Designing an antibody Fv against an olive cadherin domain-containing protein

The target is a cadherin domain-containing protein from Olea europaea subsp. europaea.

Target sequence: MGLIHVCLLNGSQVSLVLIDRSCGYLRFVDTVMKEFSFDPAKVAVTMKYVLNSDLPPITIKSDENVLSYMVLKDMSHDPAKYPIRIEVTTADIEKQPIALSIDVQSNEHGFH

Starting Fv, numbered sequentially along each chain: VH: EVKLLESGPGLVAPSESLSITCTISGFSITSYSFSWIRQPPGKGLEWLGVITARGTTYFNSLFKSRLSITRDNSKSQVFLEMDSLQTDDTAMYYCAKVKLETLTFYWGQGTSVTVSS VL: EIVMTQSPKFMSTSIGDRVNITCKATQNNTLAITWYQQKPGQSPQALIFLGSRRDTGVPARFTGSGSGTDFTLTINNVKSEDLADYFCLQFGFVRLTFGSGTKLEIK

Structure prediction before any mutation:
């Protein structure tokens, strides 16, 4: 239990939000969508962060990835460290793995 | 020079509790996380848990019900408590500083704990 | 649950030989692999971190390789001071799993 500062980068736009450390992937995506006023029917987001320059950027795409990120933030003293870079693509209604179509939008009410 | 020095009881009777203190010198511990790891004689390493810089704890699920990890930043100390010891808890116990930049540990010297009647 | 299977468990080798020690994870969600050396009577010391990066002061004859679920520590030109136990560590923040260990002896 508890809130973690998460720094979100959308291009030049920077937002520092508080997210519950027990947050799941779908709720995390919903938080990002709302923070930047994205329409999940029209866009999909990819979330990445850099742990170390010797590793490729790490993608957040599952509940386990969110948990790992939150533990990393918990270990860090600096609330702005490990910012999440948001990459936005036009959602293809037919399919993209991260764009959870209309079902993600309908489940938003169940995740509040 | 950075040093992590574990201090424990050496010998513990079965069913009793273990308390180990890790005393850190050479730097301020407020920004760092610390893990506890043990090594039974002639065997491999077992991660027990971690206390983060923020004071949050995460435990290996195999030991979670028996463990407590705390810290006192003003004394530069980290503490391990373990309940209901049995003979297979005999091990060398290490504290270790988490090095996030490399995902490695900087290890203490270890302290030997024997559980025997 | 992730299990790190390390092999061989025991190896006896000669000075100058090349040694391979392997770790295999049961699942492909390993964030980073670290290799530790533990000389007799000492605490573990990092050799290789982030899969292939040598720690400060580690001789170039130690190399780390692999990806996914299969990882290898290679010791080229083994020297007498390499007598030690060797462990891999899968670091996943909430899932830290050590390999079972390899005891290296020098003939």
């Amino acid at each position: 239990m508890g809130l973690i500062h998460v720094c979100l980068l959308n291009g030049s736009q920077v937002s520092l939000v508080l997210i519950d450390r027990s947050c799941g992937y779908l709720r995390f995506v919903d938080t990002v969508m709302k923070e930047f006023s994205f329409d999940p029917a029209k866009v999909a987001v990819t979330m990445k962060y850099v742990l170390n320059s010797d590793l490729p950027p790490i993608t957040i795409k599952s509940d386990e990835n969110v948990l790992s990120y939150m533990v990393l933030k918990d270990m860090s003293h600096d609330p702005a460290k490990y910012p999440i870079r948001i990459e936005v693509t036009t959602a293809d209604i037919e399919k993209q793995p991260i764009a959870l179509s209309i079902d993600v939008q309908s489940n938003e009410h169940g995740f509040h | 020079e950075v040093k992590l020095l574990e201090s424990g009881p050496g010998l513990v009777a079965p069913s009793e509790s273990l308390s180990i203190t890790c005393t850190i010198s050479g730097f301020s511990i407020t920004s760092y996380s610390f893990s506890w790891i043990r090594q039974p004689p002639g065997k491999g390493l077992e991660w027990l848990g971690v206390i983060t810089a923020r004071g949050t704890t995460y435990f290996n699920s195999l030991f979670k019900s028996r463990l407590s990890i705390t810290r006192d930043n003003s004394k530069s100390q980290v503490f391990l408590e373990m309940d209901s010891l049995q003979t297979d808890d005999t091990a060398m116990y290490y504290c270790a500083k988490v090095k996030l930049e490399t995902l490695t540990f900087y290890w203490g010297q270890g302290t030997s704990v024997t559980v025997s009647s | 649950e992730i299990v790190m299977t390390q092999s061989p468990k025991f190896m006896s080798t000669s000075i100058g030989d090349r040694v391979n020690i392997t770790c295999k994870a049961t699942q492909n969600n390993t964030l980073a692999i670290t290799w530790y050396q533990q000389k007799p009577g000492q605490s573990p010391q990092a050799l290789i971190f982030l899969g292939s990066r040598r720690d400060t002061g580690v001789p170039a004859r130690f190399t780390g390789s692999g990806s996914g679920t299969d990882f290898t520590l290679t010791i080229n030109n083994v020297k007498s001071e390499d007598l030690a136990d060797y462990f891999c560590l899968q670091f996943g923040f909430v899932r830290l799993t050590f390999g079972s260990g390899t005891k290296l002896e020098i003939k």

Every structure here is predicted, and each verdict on binding is computed from those structures, not measured.

What happens when the starting Fv, our first template, takes the replacement VH Ala53Asn in CDR-H2?

Prediction: The variant is a better predicted binder. Alanine only grazes target Asp74 and Met75, whereas asparagine rests against Met75 and hydrogen bonds to target His77. Next door, VH Arg54 gains a salt bridge with Asp74 and a hydrogen bond to its backbone. The longer, polar side chain probably helps the loop engage this patch. This variant becomes the template.

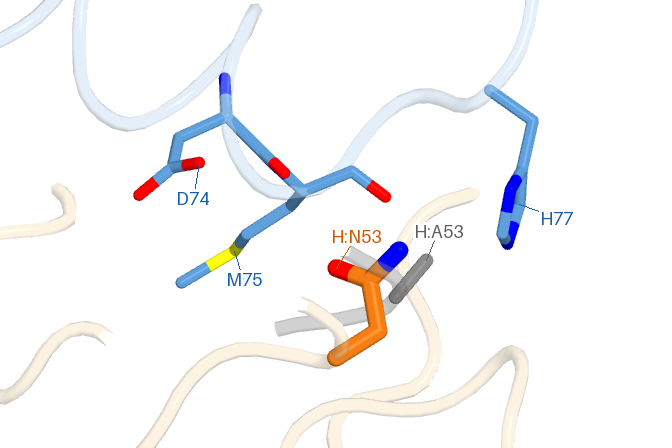
VH Ala53Asn beside target Asp74, Met75 and His77, with the old side chain gray, the new one orange and target residues blue. The close-ups each come from a single predicted structure, whose polar contacts are dashed; the text goes by what most predictions agree on, which may be fewer bonds.

How does VH Leu100Met in CDR-H3 fare together with VL Val94Asn in CDR-L3?

Prediction: Expected binding is about the same. Methionine keeps leucine's contact with target Met75 but loses Leu72. The asparagine lies against target Leu67 and Val71, as valine does, and adds a hydrogen bond to Ser68. The replacements may offset each other, or both may matter little. The template stays.

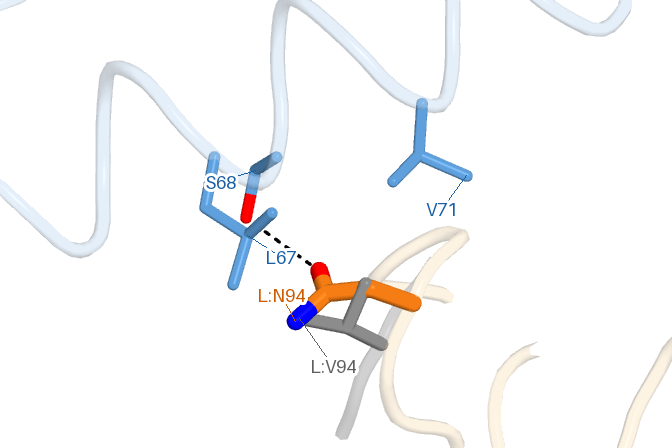
VL Val94Asn with target Leu67, Ser68 and Val71.

What about two smaller residues, VH Tyr58Val in CDR-H2 and VH Leu103Gly in CDR-H3?

Prediction: This is expected to be a weaker binder. The tyrosine touches target Val71 and the leucine touches target Leu51, while neither new residue keeps a steady contact. VH Val50 also leaves target Met75, and VH Asn53 and Arg54 lose hydrogen bonds. Lost hydrophobic packing is a plausible cause, though the blame cannot be assigned to either replacement. Both are dropped.

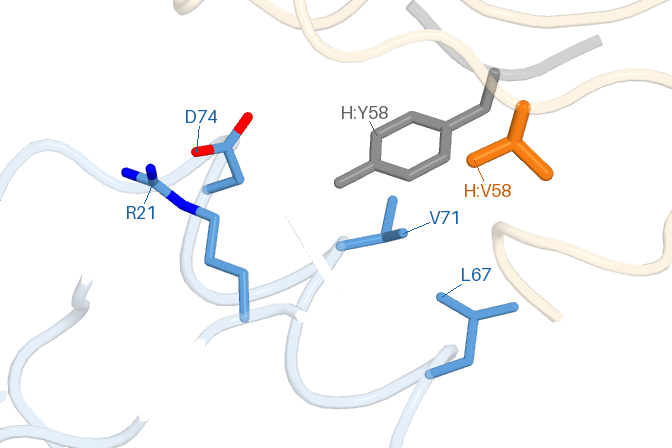
VH Tyr58Val with target Arg21, Leu67, Val71 and Asp74.

What comes of pairing VH Ser33Asn in CDR-H1 with VL Gly92Asn in CDR-L3?

Prediction: Together they are predicted to be helpful. VH Asn33 keeps serine's contact with target Met75 and adds a hydrogen bond to that residue's backbone. VL Gly92 hardly reaches target Ser68, but VL Asn92 bonds to it through its own backbone. Either new bond could contribute, and both replacements enter the template.

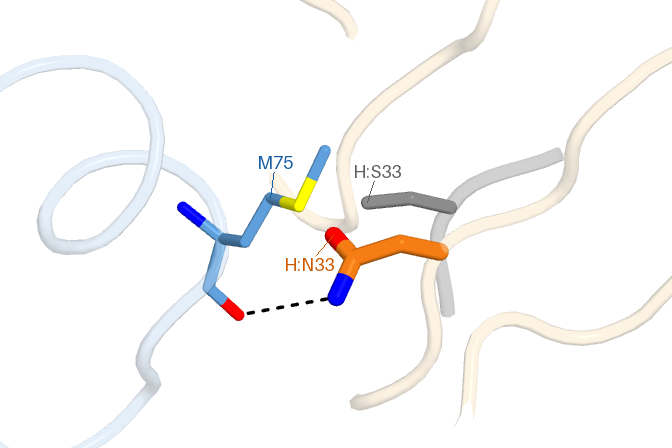
VH Ser33Asn with target Met75.

Does VH Ser31Asn, also in CDR-H1, make a difference?

Prediction: Modelled binding is essentially unchanged. Asparagine settles against target His77, which serine only brushes, and a little packing appears elsewhere. Closer contact with this target loop residue seems to be worth little, so the template keeps serine.

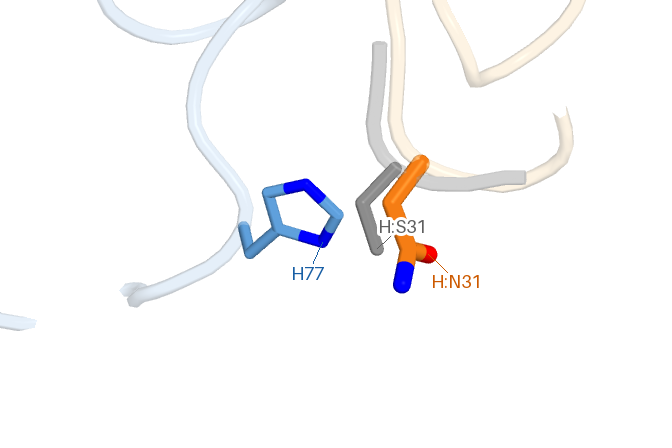
VH Ser31Asn with target His77.

How does CDR-L3 respond to VL Val94Pro?

Prediction: The replacement is predicted to be harmless, with no gain. Valine touches target Leu67 and Ser68, while proline touches Leu67 and Val71 on the same helix. Packing shifts elsewhere, and VL Asn92 loses its backbone bond to Ser68, which suggests that this bond is dispensable or compensated. Valine remains.

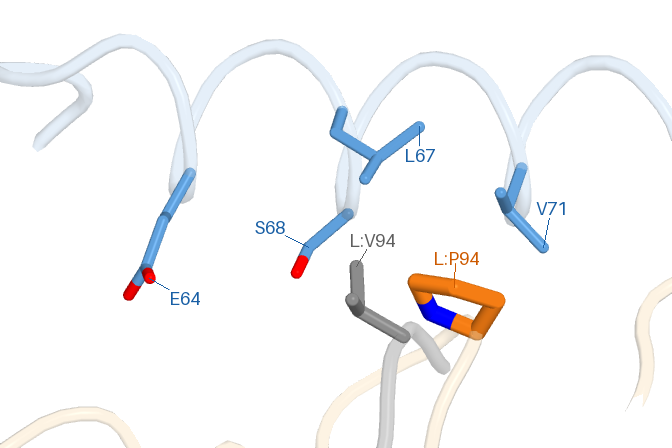
VL Val94Pro with target Glu64, Leu67, Ser68 and Val71.

What if VH Asn33Gln lengthens the CDR-H1 side chain by one methylene?

Prediction: The result is a far poorer predicted binder. Glutamine still touches target Met75, but the hydrogen bond to its backbone is gone. Both side chains end in an amide, so the likely issue is reach: a backbone partner has little freedom to move and meet a displaced group. The template keeps VH Asn33.

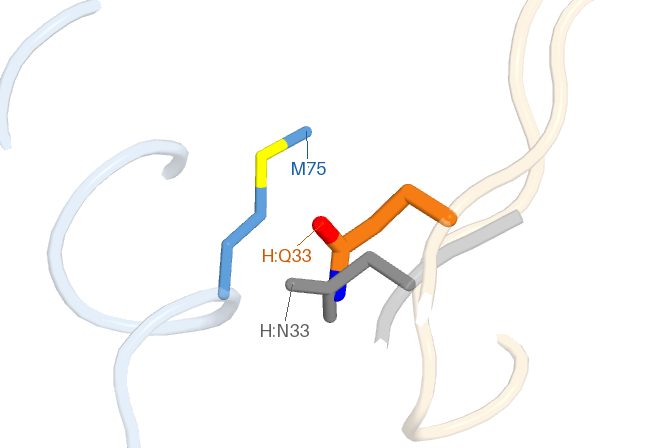
VH Asn33Gln with target Met75.

What does the added hydroxyl of VL Phe93Tyr do in CDR-L3?

Prediction: It is predicted to be harmful. Phenylalanine sits among target Leu51, Val71, Leu72 and Met75. Tyrosine retains Val71 and Leu72 and picks up Ser68, but loses Leu51 and Met75. A hydroxyl is costly to bury without a partner, so it may steer the ring away from part of this nonpolar patch. Phenylalanine stays.

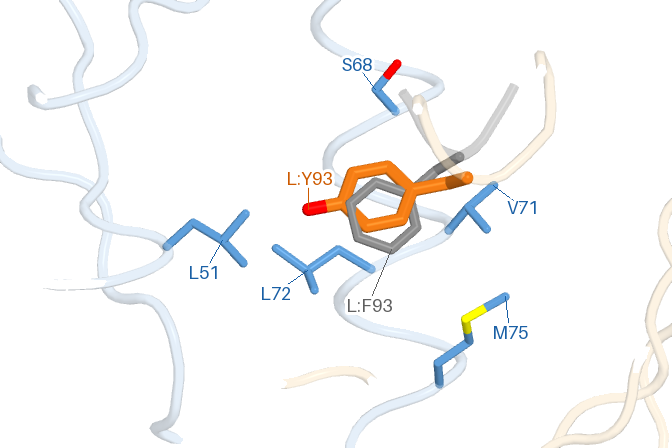
VL Phe93Tyr with target Leu51, Ser68, Val71, Leu72 and Met75.

How does VL Arg53Tyr in CDR-L2 compare with the template?

Prediction: A weaker binder is expected. Arginine forms a salt bridge with target Asp54. Tyrosine lies against that aspartate and hydrogen bonds to its backbone, but these contacts apparently do not make up for the lost charge pairing. Arginine is retained.

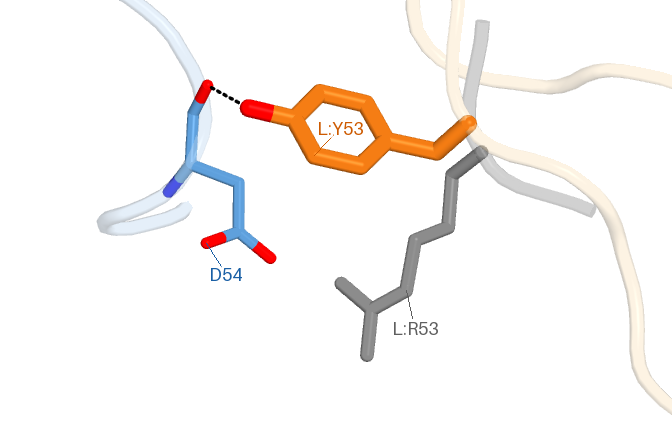
VL Arg53Tyr with target Asp54.

What follows from placing an aromatic ring in CDR-H2 with VH Thr52Phe?

Prediction: This variant is expected to be a much weaker binder. Threonine fits against target Asp74 and Met75, whereas phenylalanine meets Val71 and Met75. VH Asn33 loses both its packing and its hydrogen bond at Met75, and VH Val50 loses contact there too. The ring probably crowds its neighbors off the methionine. The template is unchanged.

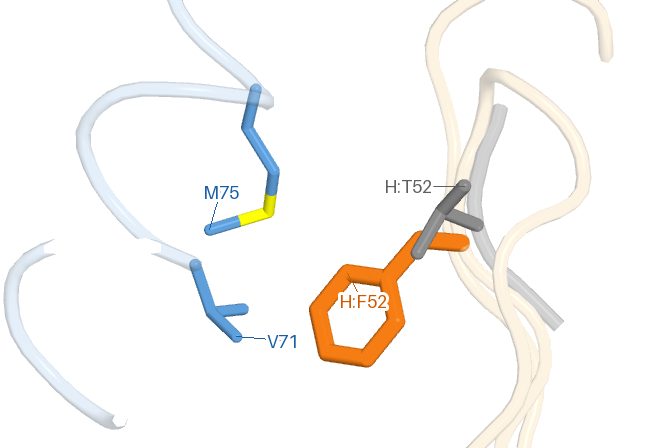
VH Thr52Phe with target Val71 and Met75, the old binder overlaid on the new pose.

Does shortening an acidic side chain in CDR-H3, through VH Glu101Asp, matter?

Prediction: Computed binding stays about level. Aspartate loses glutamate's salt bridge with target Lys81 but preserves the bond from its own backbone to target Asn52. This particular charge pair seems to contribute little. Glutamate stays in the template.

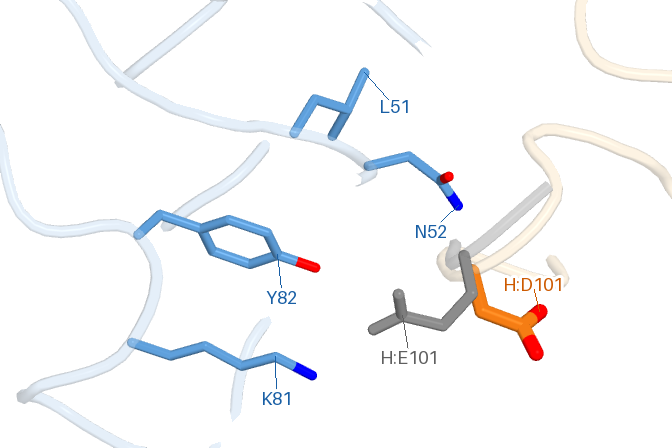
VH Glu101Asp with target Leu51, Asn52, Lys81 and Tyr82.

What is the effect of VH Thr56Ala in CDR-H2?

Prediction: Alanine is predicted to be harmless, though no better. Threonine hydrogen bonds to target Arg21 and Asp74, and alanine scarcely touches either. Threonine's bonds may do little more than repay the cost of taking polar groups out of water. The replacement is not carried forward.

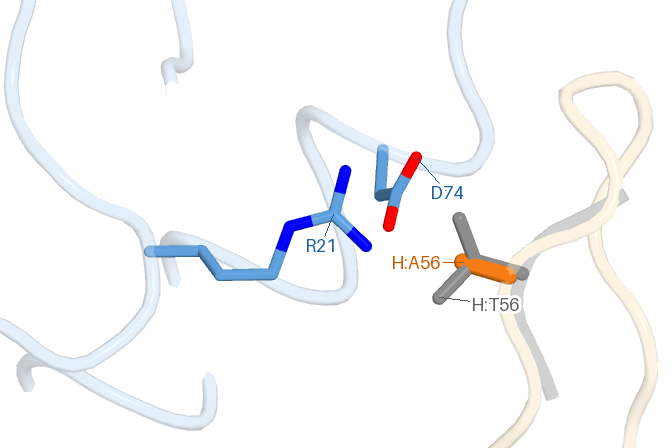
VH Thr56Ala with target Arg21 and Asp74.

And what of VH Thr56Asn at the same position?

Prediction: Asparagine makes a better predicted binder. It keeps threonine's hydrogen bond to target Asp74 and lies against Arg21 instead of bonding to it. Nearby, VH Thr52 gains a hydrogen bond to Asp74, VH Asn53 bonds to the Asp74 backbone, and VH Arg54 reaches target Ile4. Since alanine is tolerated here, the benefit may come from a better fit of the whole loop. VH Asn56 joins the template.

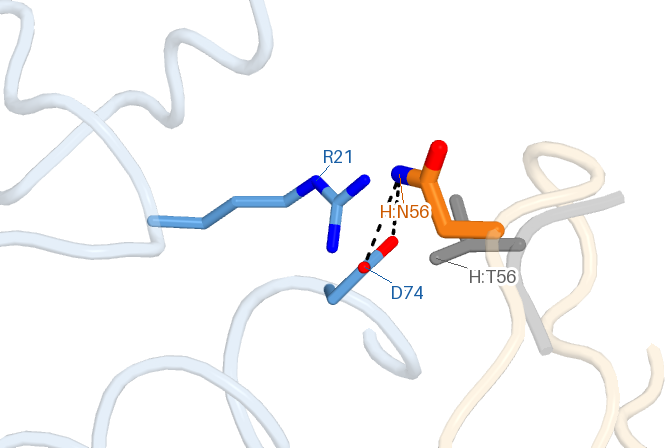
VH Thr56Asn with target Arg21 and Asp74.

How does VH Ser31Asn in CDR-H1 behave on this updated template?

Prediction: Again, it is neither a better nor a poorer predicted binder. Asparagine turns a glancing contact with target His77 into a fuller one, and the other contacts hold. Serine is kept.

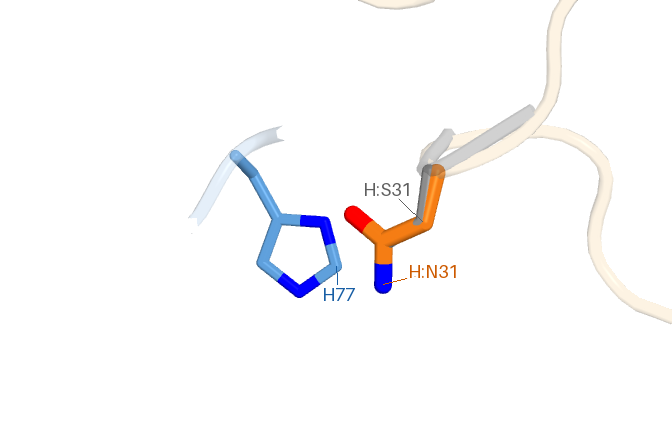
VH Ser31Asn with target His77, the old binder overlaid on the new pose.

What happens when VL Leu31Lys puts a charge into CDR-L1?

Prediction: Expected binding strength hardly moves. Leucine contacts target Ile58, while lysine contacts target Pro56. VL Asn29 loses its hydrogen bond to target Glu64, and VL Asn92 bonds to target Ser68 through its side chain instead of its backbone. The Ile58 contact appears replaceable, but the template keeps leucine.

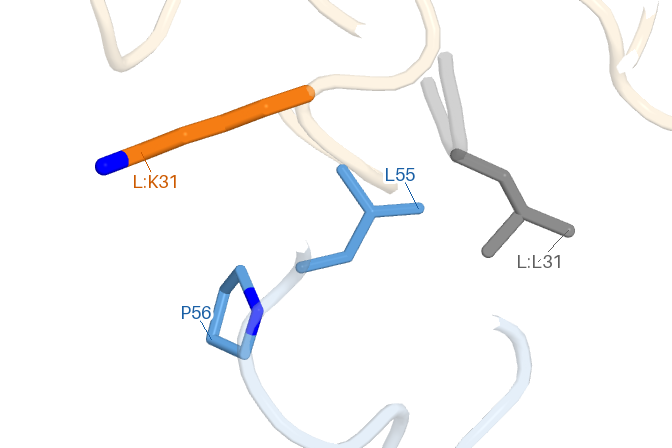
VL Leu31Lys with target Leu55 and Pro56, the old binder overlaid on the new pose.

The best design overall carries VH Ser33Asn, VH Ala53Asn, VH Thr56Asn and VL Gly92Asn. It is a far better predicted binder than the starting Fv, and its interface is modelled with confidence.

Final Fv: VH: EVKLLESGPGLVAPSESLSITCTISGFSITSYNFSWIRQPPGKGLEWLGVITNRGNTYFNSLFKSRLSITRDNSKSQVFLEMDSLQTDDTAMYYCAKVKLETLTFYWGQGTSVTVSS VL: EIVMTQSPKFMSTSIGDRVNITCKATQNNTLAITWYQQKPGQSPQALIFLGSRRDTGVPARFTGSGSGTDFTLTINNVKSEDLADYFCLQFNFVRLTFGSGTKLEIK

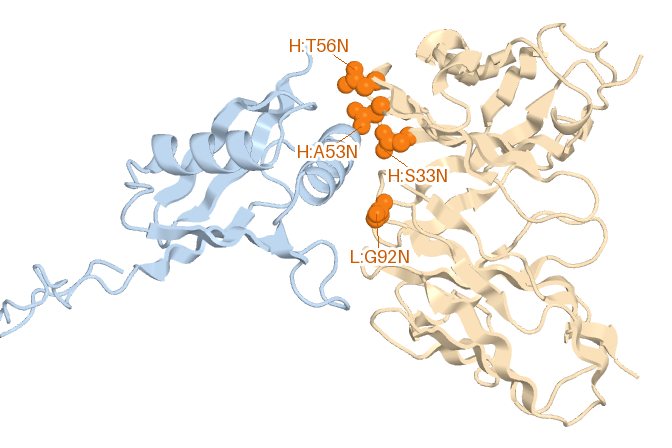
The final complex, with the target pale blue, the binder pale orange and side chains that differ from the start as orange spheres.

So what does this target want from a binder? The predictions favor compact polar side chains around target Asp74 and Met75. Asparagines at VH 33 and 53 bond to the backbone there, while VH Thr52, Arg54 and Asn56 engage the aspartate's side chain. They also favor a nonpolar phenylalanine at VL 93 against target Val71, Leu72 and Met75, and a positive charge at VL 53 facing target Asp54. VH Tyr58, VH Leu103 and VL Asn92 look worth keeping, although the evidence for each comes from paired replacements.

VH 31, VH 101, VL 31 and VL 94 tolerate the alternatives tried without benefiting. The predictions argue against shrinking VH 58 and 103 together and against tyrosine at VL 53 or VL 93. They argue most strongly against a longer amide at VH 33 or a bulky ring at VH 52, both of which remove the hydrogen bond from VH 33 to the backbone of target Met75.